Fitting an antibody to a DUF7683 domain

How can a binder cover exposed hydrophobic groups while satisfying the charges scattered among them? This site on a DUF7683 domain-containing protein from Mycobacteriaceae mixes phenylalanines and prolines with acidic side chains, which are costly to take out of water without a polar partner.

Target sequence: MLSWWLQGFDRTTERLVQETHLPRLTVAAIRAILNVDDDIPVEPFDFDIPNLDAVRALAAYADEPAAIDETLIYQLGCYEAS

Starting antibody Fv: VH: QVQLQQSGPELVRPGASVKMSCKASGYTRRRSYFHWVKQRPGQALEWIGMIVPDFDYETLNQKFRGKATLNVDKSSNTAYMQLSSLTSEDSAVYYCARKDIFRMYWGQGTTLTVSS VL: DIQMTQSPASLSASVGETVTITCRASENRNNSLTWYQQKQGKSPQLLVYNDSKVAEGVPSRFSGSGSGTQFSLKINSLQPEDFGGYFCQHDPPAYRTFGGGTKLEVK

Here is the predicted structure of the unmutated complex.
Amino acid sequence: MLSWWLQGFDRTTERLVQETHLPRLTVAAIRAILNVDDDIPVEPFDFDIPNLDAVRALAAYADEPAAIDETLIYQLGCYEAS
Amino acid sequence: QVQLQQSGPELVRPGASVKMSCKASGYTRRRSYFHWVKQRPGQALEWIGMIVPDFDYETLNQKFRGKATLNVDKSSNTAYMQLSSLTSEDSAVYYCARKDIFRMYWGQGTTLTVSS
Amino acid sequence: DIQMTQSPASLSASVGETVTITCRASENRNNSLTWYQQKQGKSPQLLVYNDSKVAEGVPSRFSGSGSGTQFSLKINSLQPEDFGGYFCQHDPPAYRTFGGGTKLEVK
């Protein structure tokens, strides 16, 4: 089963240091927030998130409020459930 | 780290087809994308296309539709590119590349010479 | 599709000079920008990624800057080994867009 994750990476160590599950995120929301063309599927890709406003918009699809750390690099990814 | 080993140089005649390979090693658990890039002598790099093995998804630069066909053998972690209807314009070095989280890793290149 | 405009296409400089190469994206898609060095007959070698992060093993005289649509690679105090090709890469999800390249030649 595929699920969407907001992932924060430390700029210096490049390690994954924050993960937030986005269970309510839809493909339509991804395309709107990240400006993804309609002919590109979203599930195969990891997306760099361009700015903090986009990070906050995606984070709204979490079950619980996520703390946004401005020092991190954020990506959005779709992964099979473990 | 990821290592990419490309197949050896090819010398072919116009009108033929050629199939190149790119075997990845040292990377087994992360989603990755195989990219293919063309570079003619003294020219800029030109993106051909990509394939995402886990989703059986491929996309091509419009310039290469009908020219290039991309495939992957997931069991051997080997990407393939076939070029068809070869002309002298196809003579180039072809690179495969894969991205980890932040950066691309490049193969050593495969030289294709199309000679009458 | 995003177009990358790299300038200058050719640059002559002397050892010890400081040079700047620029890339401009036709749209702000906020994807990361990467700088490569490419010597004749070799595959690209990473210099700077994530706009400004200098890769391990790359001399500190290399630096990257910029964001959005405007990006620069700066090489302080050129060394003889720095002459060669340079190009940028914009990394959208479904495709890769390369700058046209800069040939850095000794004056």

All structures and binding outcomes here are computed rather than measured. The prefixes H: and L: mark the antibody's heavy and light chains, target residues have no prefix, and numbering is sequential along each chain.

Initially, CDR-H2 covers the target loop around P44 and F45, H:R31 pairs with D46, and CDR-H3 reaches F9, E14 and I73. Each mutant is built on and compared with the current lead, beginning with this design.

1. What does L:R29N/L:A94V, in CDR-L1 and CDR-L3, do? Prediction: the modelled interaction is essentially unchanged, and neither edit is kept. Asparagine gives up the arginine's salt bridge to D37, while valine meets I40 and F45 just as alanine does. The bridge may contribute little, unless the larger valine compensates.

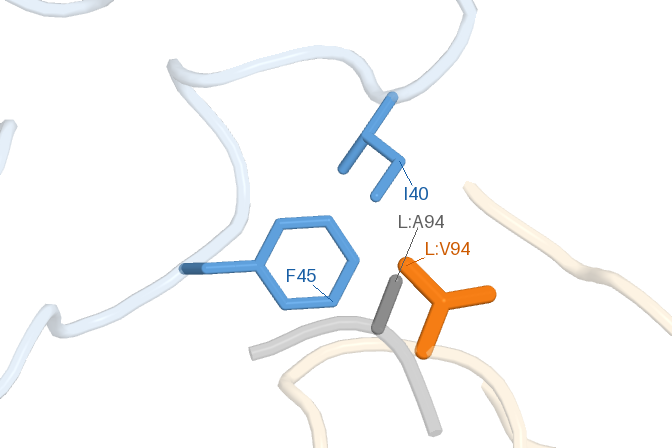
L:A94V beside I40 and F45, with the old side chain gray, the new one orange and target residues blue. Each close-up shows one of several predicted models, with close polar atoms joined by dashes; some don't hold up in repeat predictions, and the text doesn't count them.

2. How does H:V52I/H:K99Y, in CDR-H2 and CDR-H3, fare? Prediction: it outperforms the start in silico and becomes the current lead. Isoleucine reaches F45 as well as P44. Where lysine only grazes D48, tyrosine lies against it and forms a hydrogen bond, and the H:F102 backbone also bonds to D48. Fuller packing and a better-satisfied carboxylate could both contribute.

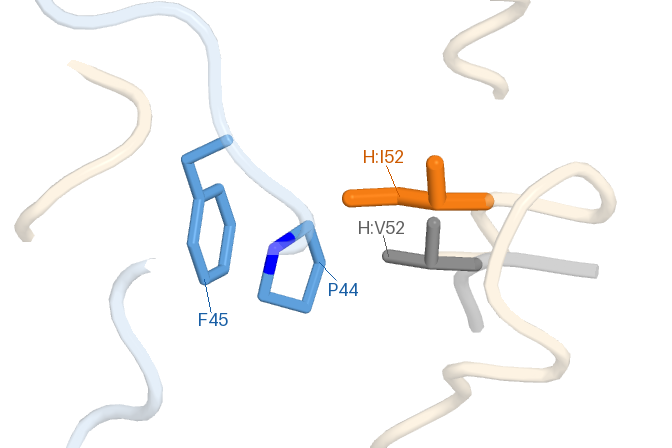
H:V52I with target residues P44 and F45.

3. What follows from H:Y33N/H:Y57K, in CDR-H1 and CDR-H2? Prediction: the modelled interaction gets much weaker, so the current lead stays. In the lead, H:Y33 bonds to the P44 and D46 backbone and rests on F45, while H:Y57 covers P41, P44 and F45. The mutant cannot be placed reliably, so its contacts are unknown; losing aromatic cover over this loop is one possible cause.

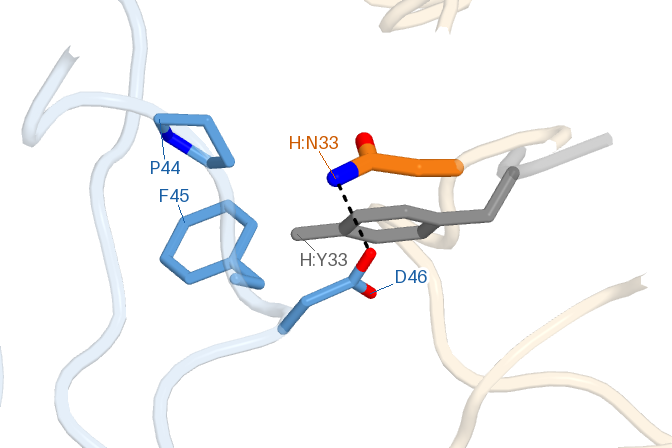
H:Y33N with target residues P44, F45 and D46.

4. What about H:Y99E/H:Y105T in CDR-H3, with the framework edit L:Y49N? Prediction: this mutant underperforms in silico and is dropped. Hydrogen bonds from H:Y99 to D48 and H:Y105 to E14 disappear, as does the faint contact of L:Y49 with R11 and I73. No replacement engages the target consistently, and the pose shifts. Glutamate near D48 may add charge repulsion.

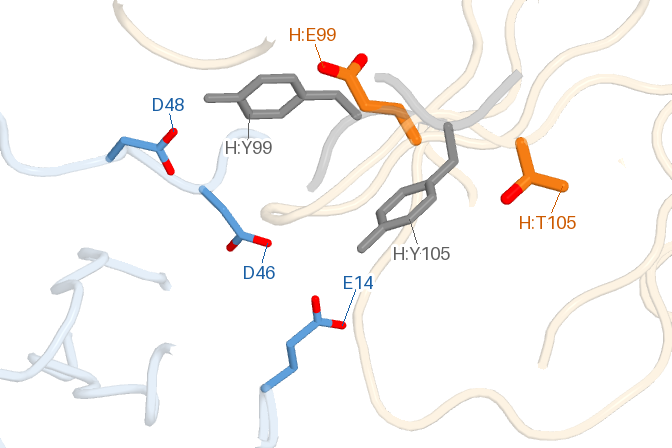
H:Y99E/H:Y105T with target residues E14, D46 and D48.

5. How does H:Y33S/H:Y57I/H:F102Y, spanning the heavy-chain CDRs, compare? Prediction: it falls far behind the current lead in silico and is discarded. Both tyrosines over P44 and F45 are removed, and a hydroxyl joins the ring that meets D48, P50 and I73. With no trustworthy pose for the mutant, contacts cannot identify the cause.

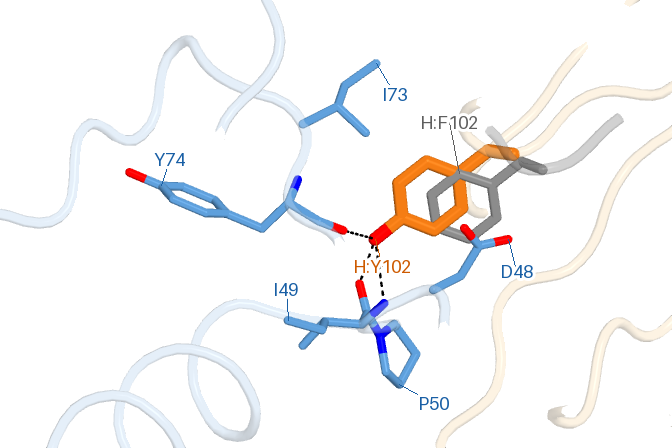
H:F102Y with target residues D48, I49, P50, I73 and Y74.

6. What happens with H:D100F/L:K53L, in CDR-H3 and CDR-L2? Prediction: the modelled interaction gets stronger, and both edits carry forward. Aspartate merely brushes Q75, whereas phenylalanine settles against the strand residue F9. Leucine, like lysine, only skims R11. Elsewhere, H:R29, H:R31 and H:R103 gain hydrogen bonds to the target backbone. Trading an acid for an aromatic ring plausibly suits this acidic, partly hydrophobic surface, though that edit is not tested alone.

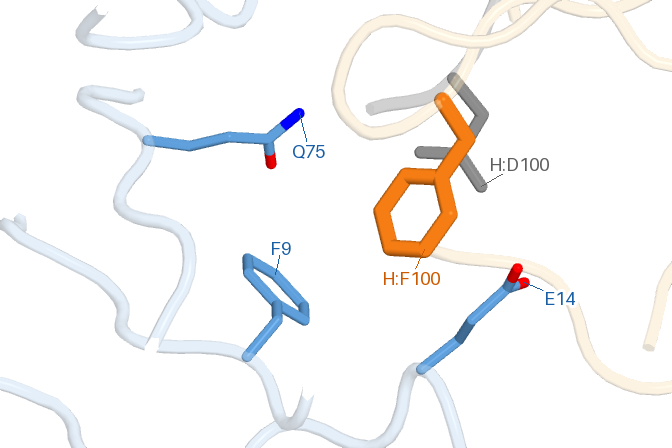
H:D100F with target residues F9, E14 and Q75.

7. What is the effect of H:F102L/H:Y105M, both in CDR-H3? Prediction: the pair underperforms in silico and is not kept. Leucine retains D48 and I73 but loses P50 and the backbone hydrogen bond to D48. Methionine cannot reproduce the tyrosine's bond to E14, and H:F100 moves from F9 to E14. Either edit could account for the decline.

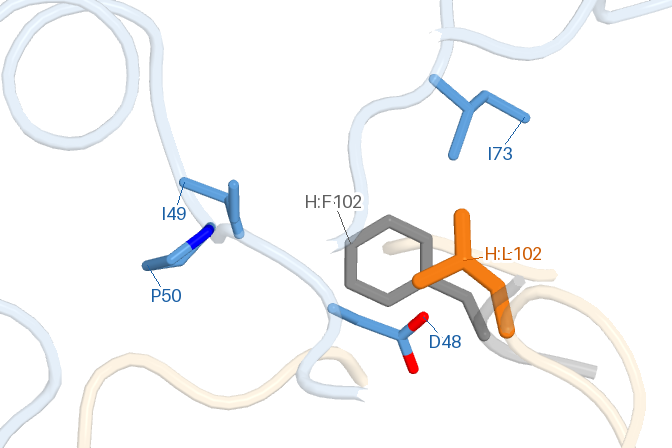
H:F102L with target residues D48, I49, P50 and I73.

8. How does CDR-H2 respond to H:I52Y/H:F55M? Prediction: the modelled interaction weakens, leaving the current lead in place. Both new residues touch only P44, so H:52 gives up F45 and H:55 gives up E43 and the target's L2. H:R31 also loses some packing. The isoleucine and phenylalanine together seem to match the loop's contour more closely.

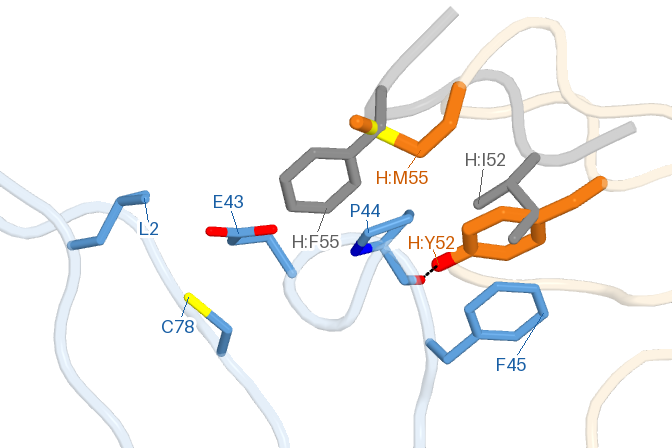
H:I52Y/H:F55M with target residues L2, E43, P44, F45 and C78.

9. What comes of H:Y33F/H:F55L/L:N50S, in CDR-H1, CDR-H2 and CDR-L2? Prediction: it underperforms by a wide margin in silico and is set aside. Phenylalanine still covers the loop but lacks the hydroxyl for bonding to the D46 backbone. Leucine keeps only P44, and serine loses a marginal contact with P50. The salt bridge from H:R30 to E19 also goes. These losses may add up, though none clearly explains so large a drop.

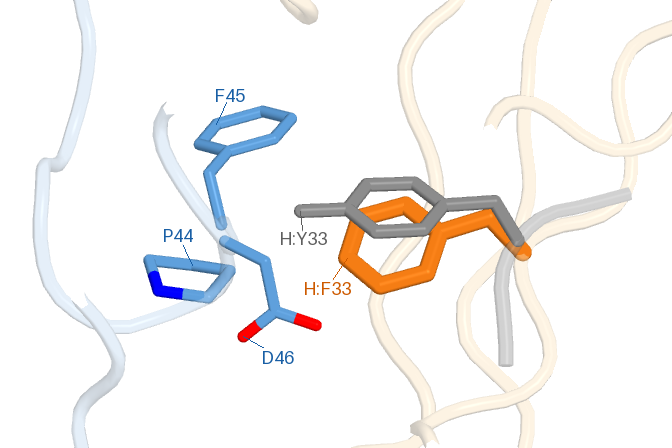
H:Y33F with target residues P44, F45 and D46.

10. Where does H:Y33E/L:R29I, in CDR-H1 and CDR-L1, land? Prediction: about level in silico with the current lead, which stays. Glutamate hardly reaches F45 and loses the bond to the D46 backbone. Isoleucine abandons N35 and D37, while L:N31 picks up P50. Apparently neither H:Y33 nor the D37 salt bridge is essential, which casts suspicion on the companion edits in mutants 3, 5 and 9.

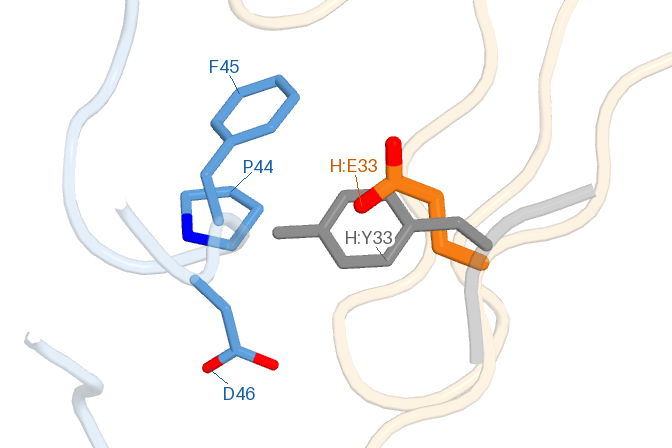
H:Y33E with target residues P44, F45 and D46.

11. What does H:R31K/H:Y33P do in CDR-H1? Prediction: a stronger modelled interaction makes this the current lead. Lysine preserves the D46 salt bridge and the bonds to the backbone of E43, F45 and C78, though not P44. Proline has no lasting target contact, and H:R29 trades its bond to E14 for one to Q7. The contacts do not readily explain the gain. A compact ammonium group may fit well among the carbonyls, or proline may stiffen the CDR.

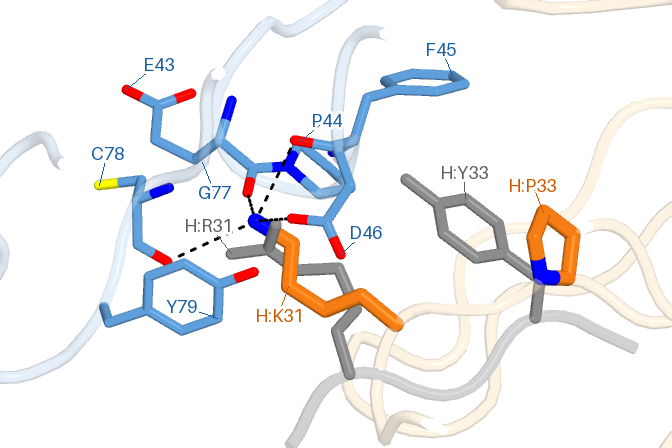
H:R31K/H:Y33P with target residues E43 to D46 and G77 to Y79.

12. How does L:L53H/L:E56P, in CDR-L2, perform? Prediction: the modelled interaction holds steady, and the edits are not adopted. Histidine keeps the leucine's contact with R11 and adds a hydrogen bond to it, as does the nearby L:Y49. Proline, like glutamate, stays at the fringe near T12. Bonds to R11 may do little more than replace those it makes with water.

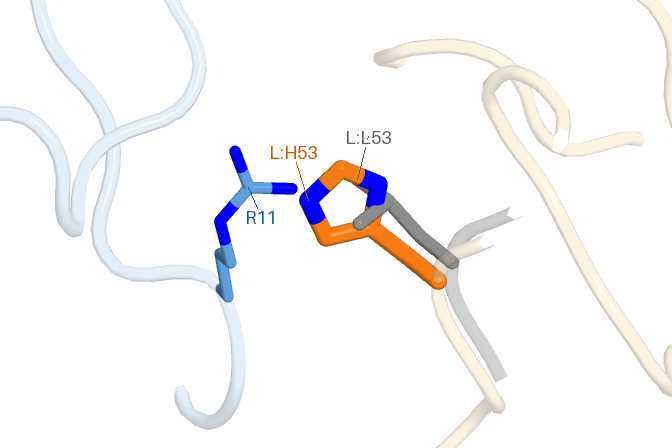
L:L53H with target residue R11.

13. What results from H:P33E/H:F55W/H:F102L, one edit in each heavy-chain CDR? Prediction: the mutant underperforms the current lead in silico and is dropped. Tryptophan adds contact with the target's L2, but leucine loses P50, glutamate only grazes F45, and H:K31 no longer rests on F45. Replacing proline with an acid may unsettle CDR-H1 beside this acidic loop, although the effects cannot be separated.

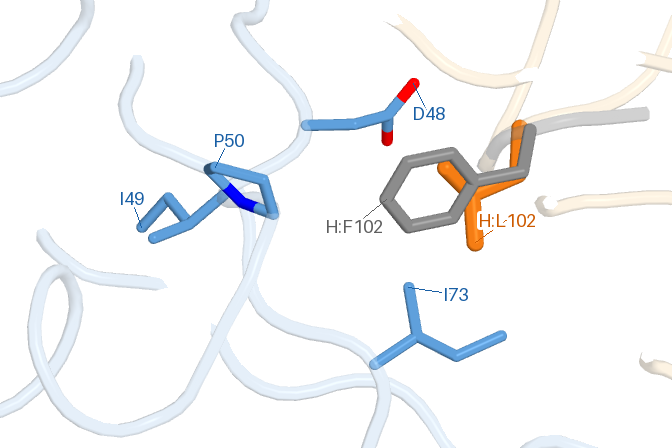
H:F102L with target residues D48, I49, P50 and I73.

14. What about H:F55W/H:I101L, in CDR-H2 and CDR-H3? Prediction: no appreciable change in silico, so the current lead remains. Tryptophan again reaches the target's L2 while holding E43 and P44. Leucine meets the same F9, E14, I73 and Q75 as isoleucine. Both positions seem to tolerate swaps that preserve their chemical character.

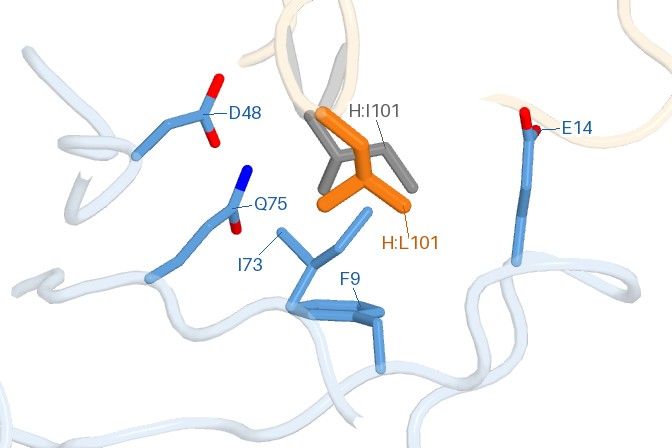
H:I101L with target residues F9, E14, D48, I73 and Q75.

15. How does H:Y27F/L:Y49W, in CDR-H1 and the light framework, turn out? Prediction: the modelled interaction gets weaker, and neither edit survives. Phenylalanine loses the tyrosine's contact with R15, while tryptophan simply keeps I73. CDR-H3 loses contacts with Q75, P50 and the R11 backbone, suggesting that the bulkier framework ring may nudge it out of position.

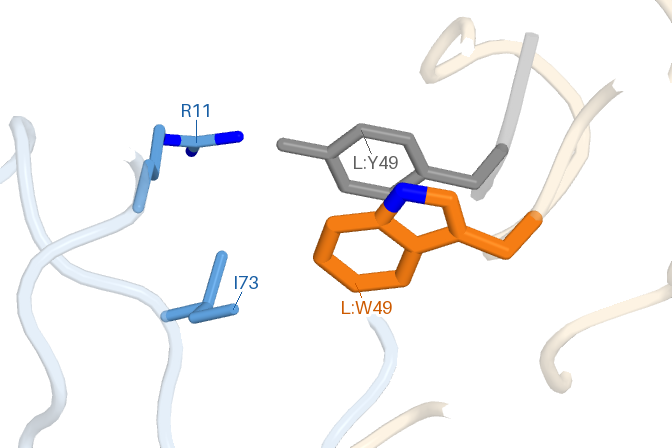
L:Y49W with target residues R11 and I73.

16. What happens with H:D56G/L:A94G, in CDR-H2 and CDR-L3? Prediction: it roughly ties the current lead in silico and is not carried forward. H:56 has no stable target partner in either form. Glycine at L:94 gives up I40, and L:P93 slips off F45, so this light-chain packing appears to matter little.

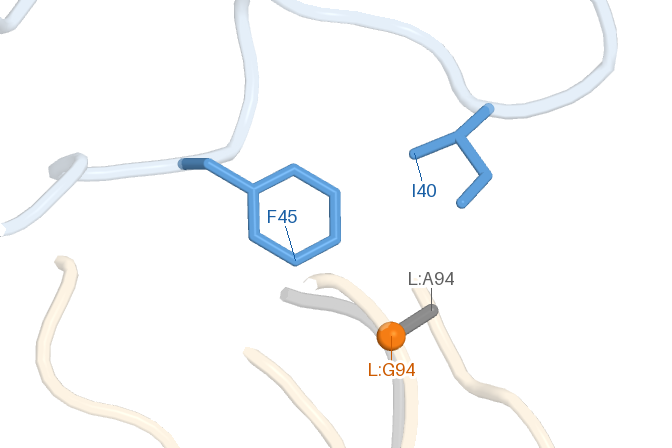
L:A94G with target residues I40 and F45.

17. What does H:F102P/H:Y105K do in CDR-H3? Prediction: the current lead stays, since the modelled interaction weakens. Proline has no backbone NH to donate to D48, and it leaves D48 and P50 for E14 while keeping I73. Lysine loses the tyrosine's bond to E14 and forms no salt bridge in its place. Both missing hydrogen bonds probably matter.

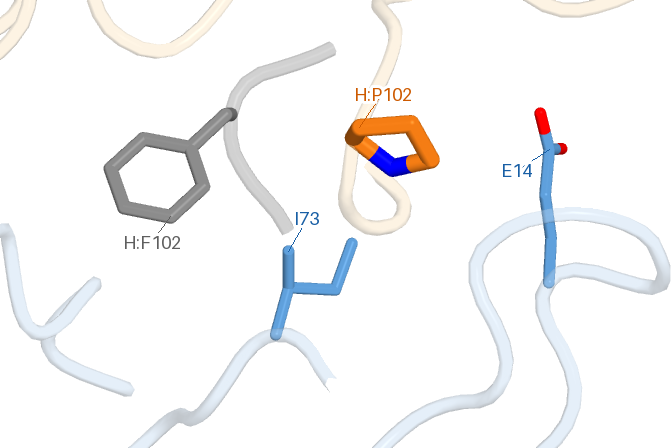
H:F102P with target residues E14 and I73, the old binder superimposed on the new pose.

18. How does H:R29F/H:I101L/H:F102L, in CDR-H1 and CDR-H3, fare? Prediction: it outperforms the current lead in silico and replaces it. Phenylalanine drops the arginine's contacts with Q7, F9 and Y79. H:L101 keeps its predecessor's packing, H:L102 adds I49 while retaining P50 and I73, and both backbones now bond to D48 as H:Y99 loses that bond. H:F102L lacks the P50 contact in mutants 7 and 13, so its fit likely depends on the accompanying edits.

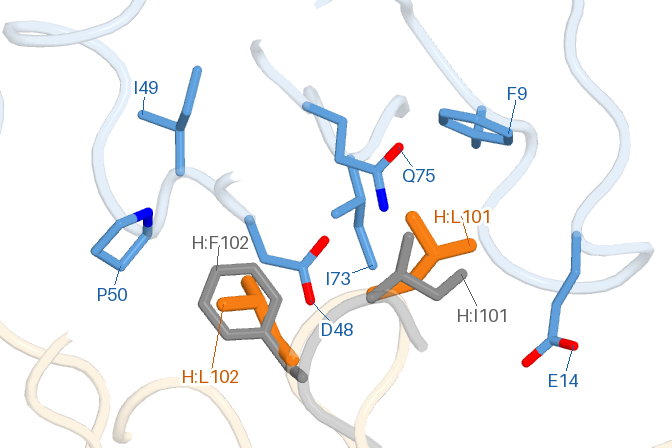
H:I101L/H:F102L with target residues F9, E14, D48, I49, P50, I73 and Q75.

Mutant 18 is the best design overall, with a far stronger predicted interaction than the start and a confidently modelled interface. It carries H:R29F/H:R31K/H:Y33P/H:V52I/H:K99Y/H:D100F/H:I101L/H:F102L and L:K53L.

Final sequence: VH: QVQLQQSGPELVRPGASVKMSCKASGYTFRKSPFHWVKQRPGQALEWIGMIIPDFDYETLNQKFRGKATLNVDKSSNTAYMQLSSLTSEDSAVYYCARYFLLRMYWGQGTTLTVSS VL: DIQMTQSPASLSASVGETVTITCRASENRNNSLTWYQQKQGKSPQLLVYNDSLVAEGVPSRFSGSGSGTQFSLKINSLQPEDFGGYFCQHDPPAYRTFGGGTKLEVK

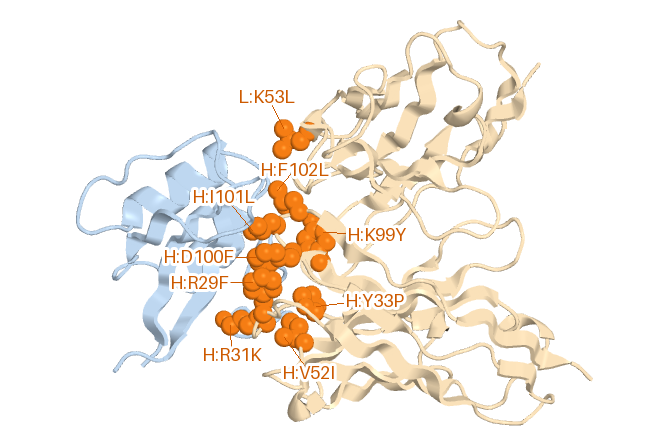
The final complex, with the target pale blue, the binder pale orange and side chains that differ from the start as orange spheres.

For the target loop around P44 and F45, the predictions favor a cation at H:31 to meet D46 and nearby carbonyls, isoleucine at H:52, and aromatic rings at H:55 and H:57. Across F9, P50 and I73, they favor hydrophobic side chains at H:100 to H:102, with backbone NH groups available to D48. Tyrosines at H:99 and H:105 flank this patch at D48 and E14, and H:R103 pairs with E14.

The D37 salt bridge and extra hydrogen bonds to R11 appear optional. Because the edits come in groups, the cautions are inferences: avoid an acid facing D48, proline at H:102, extra bulk at H:52 or L:49, and loss of the rings at H:55, H:57 or H:105.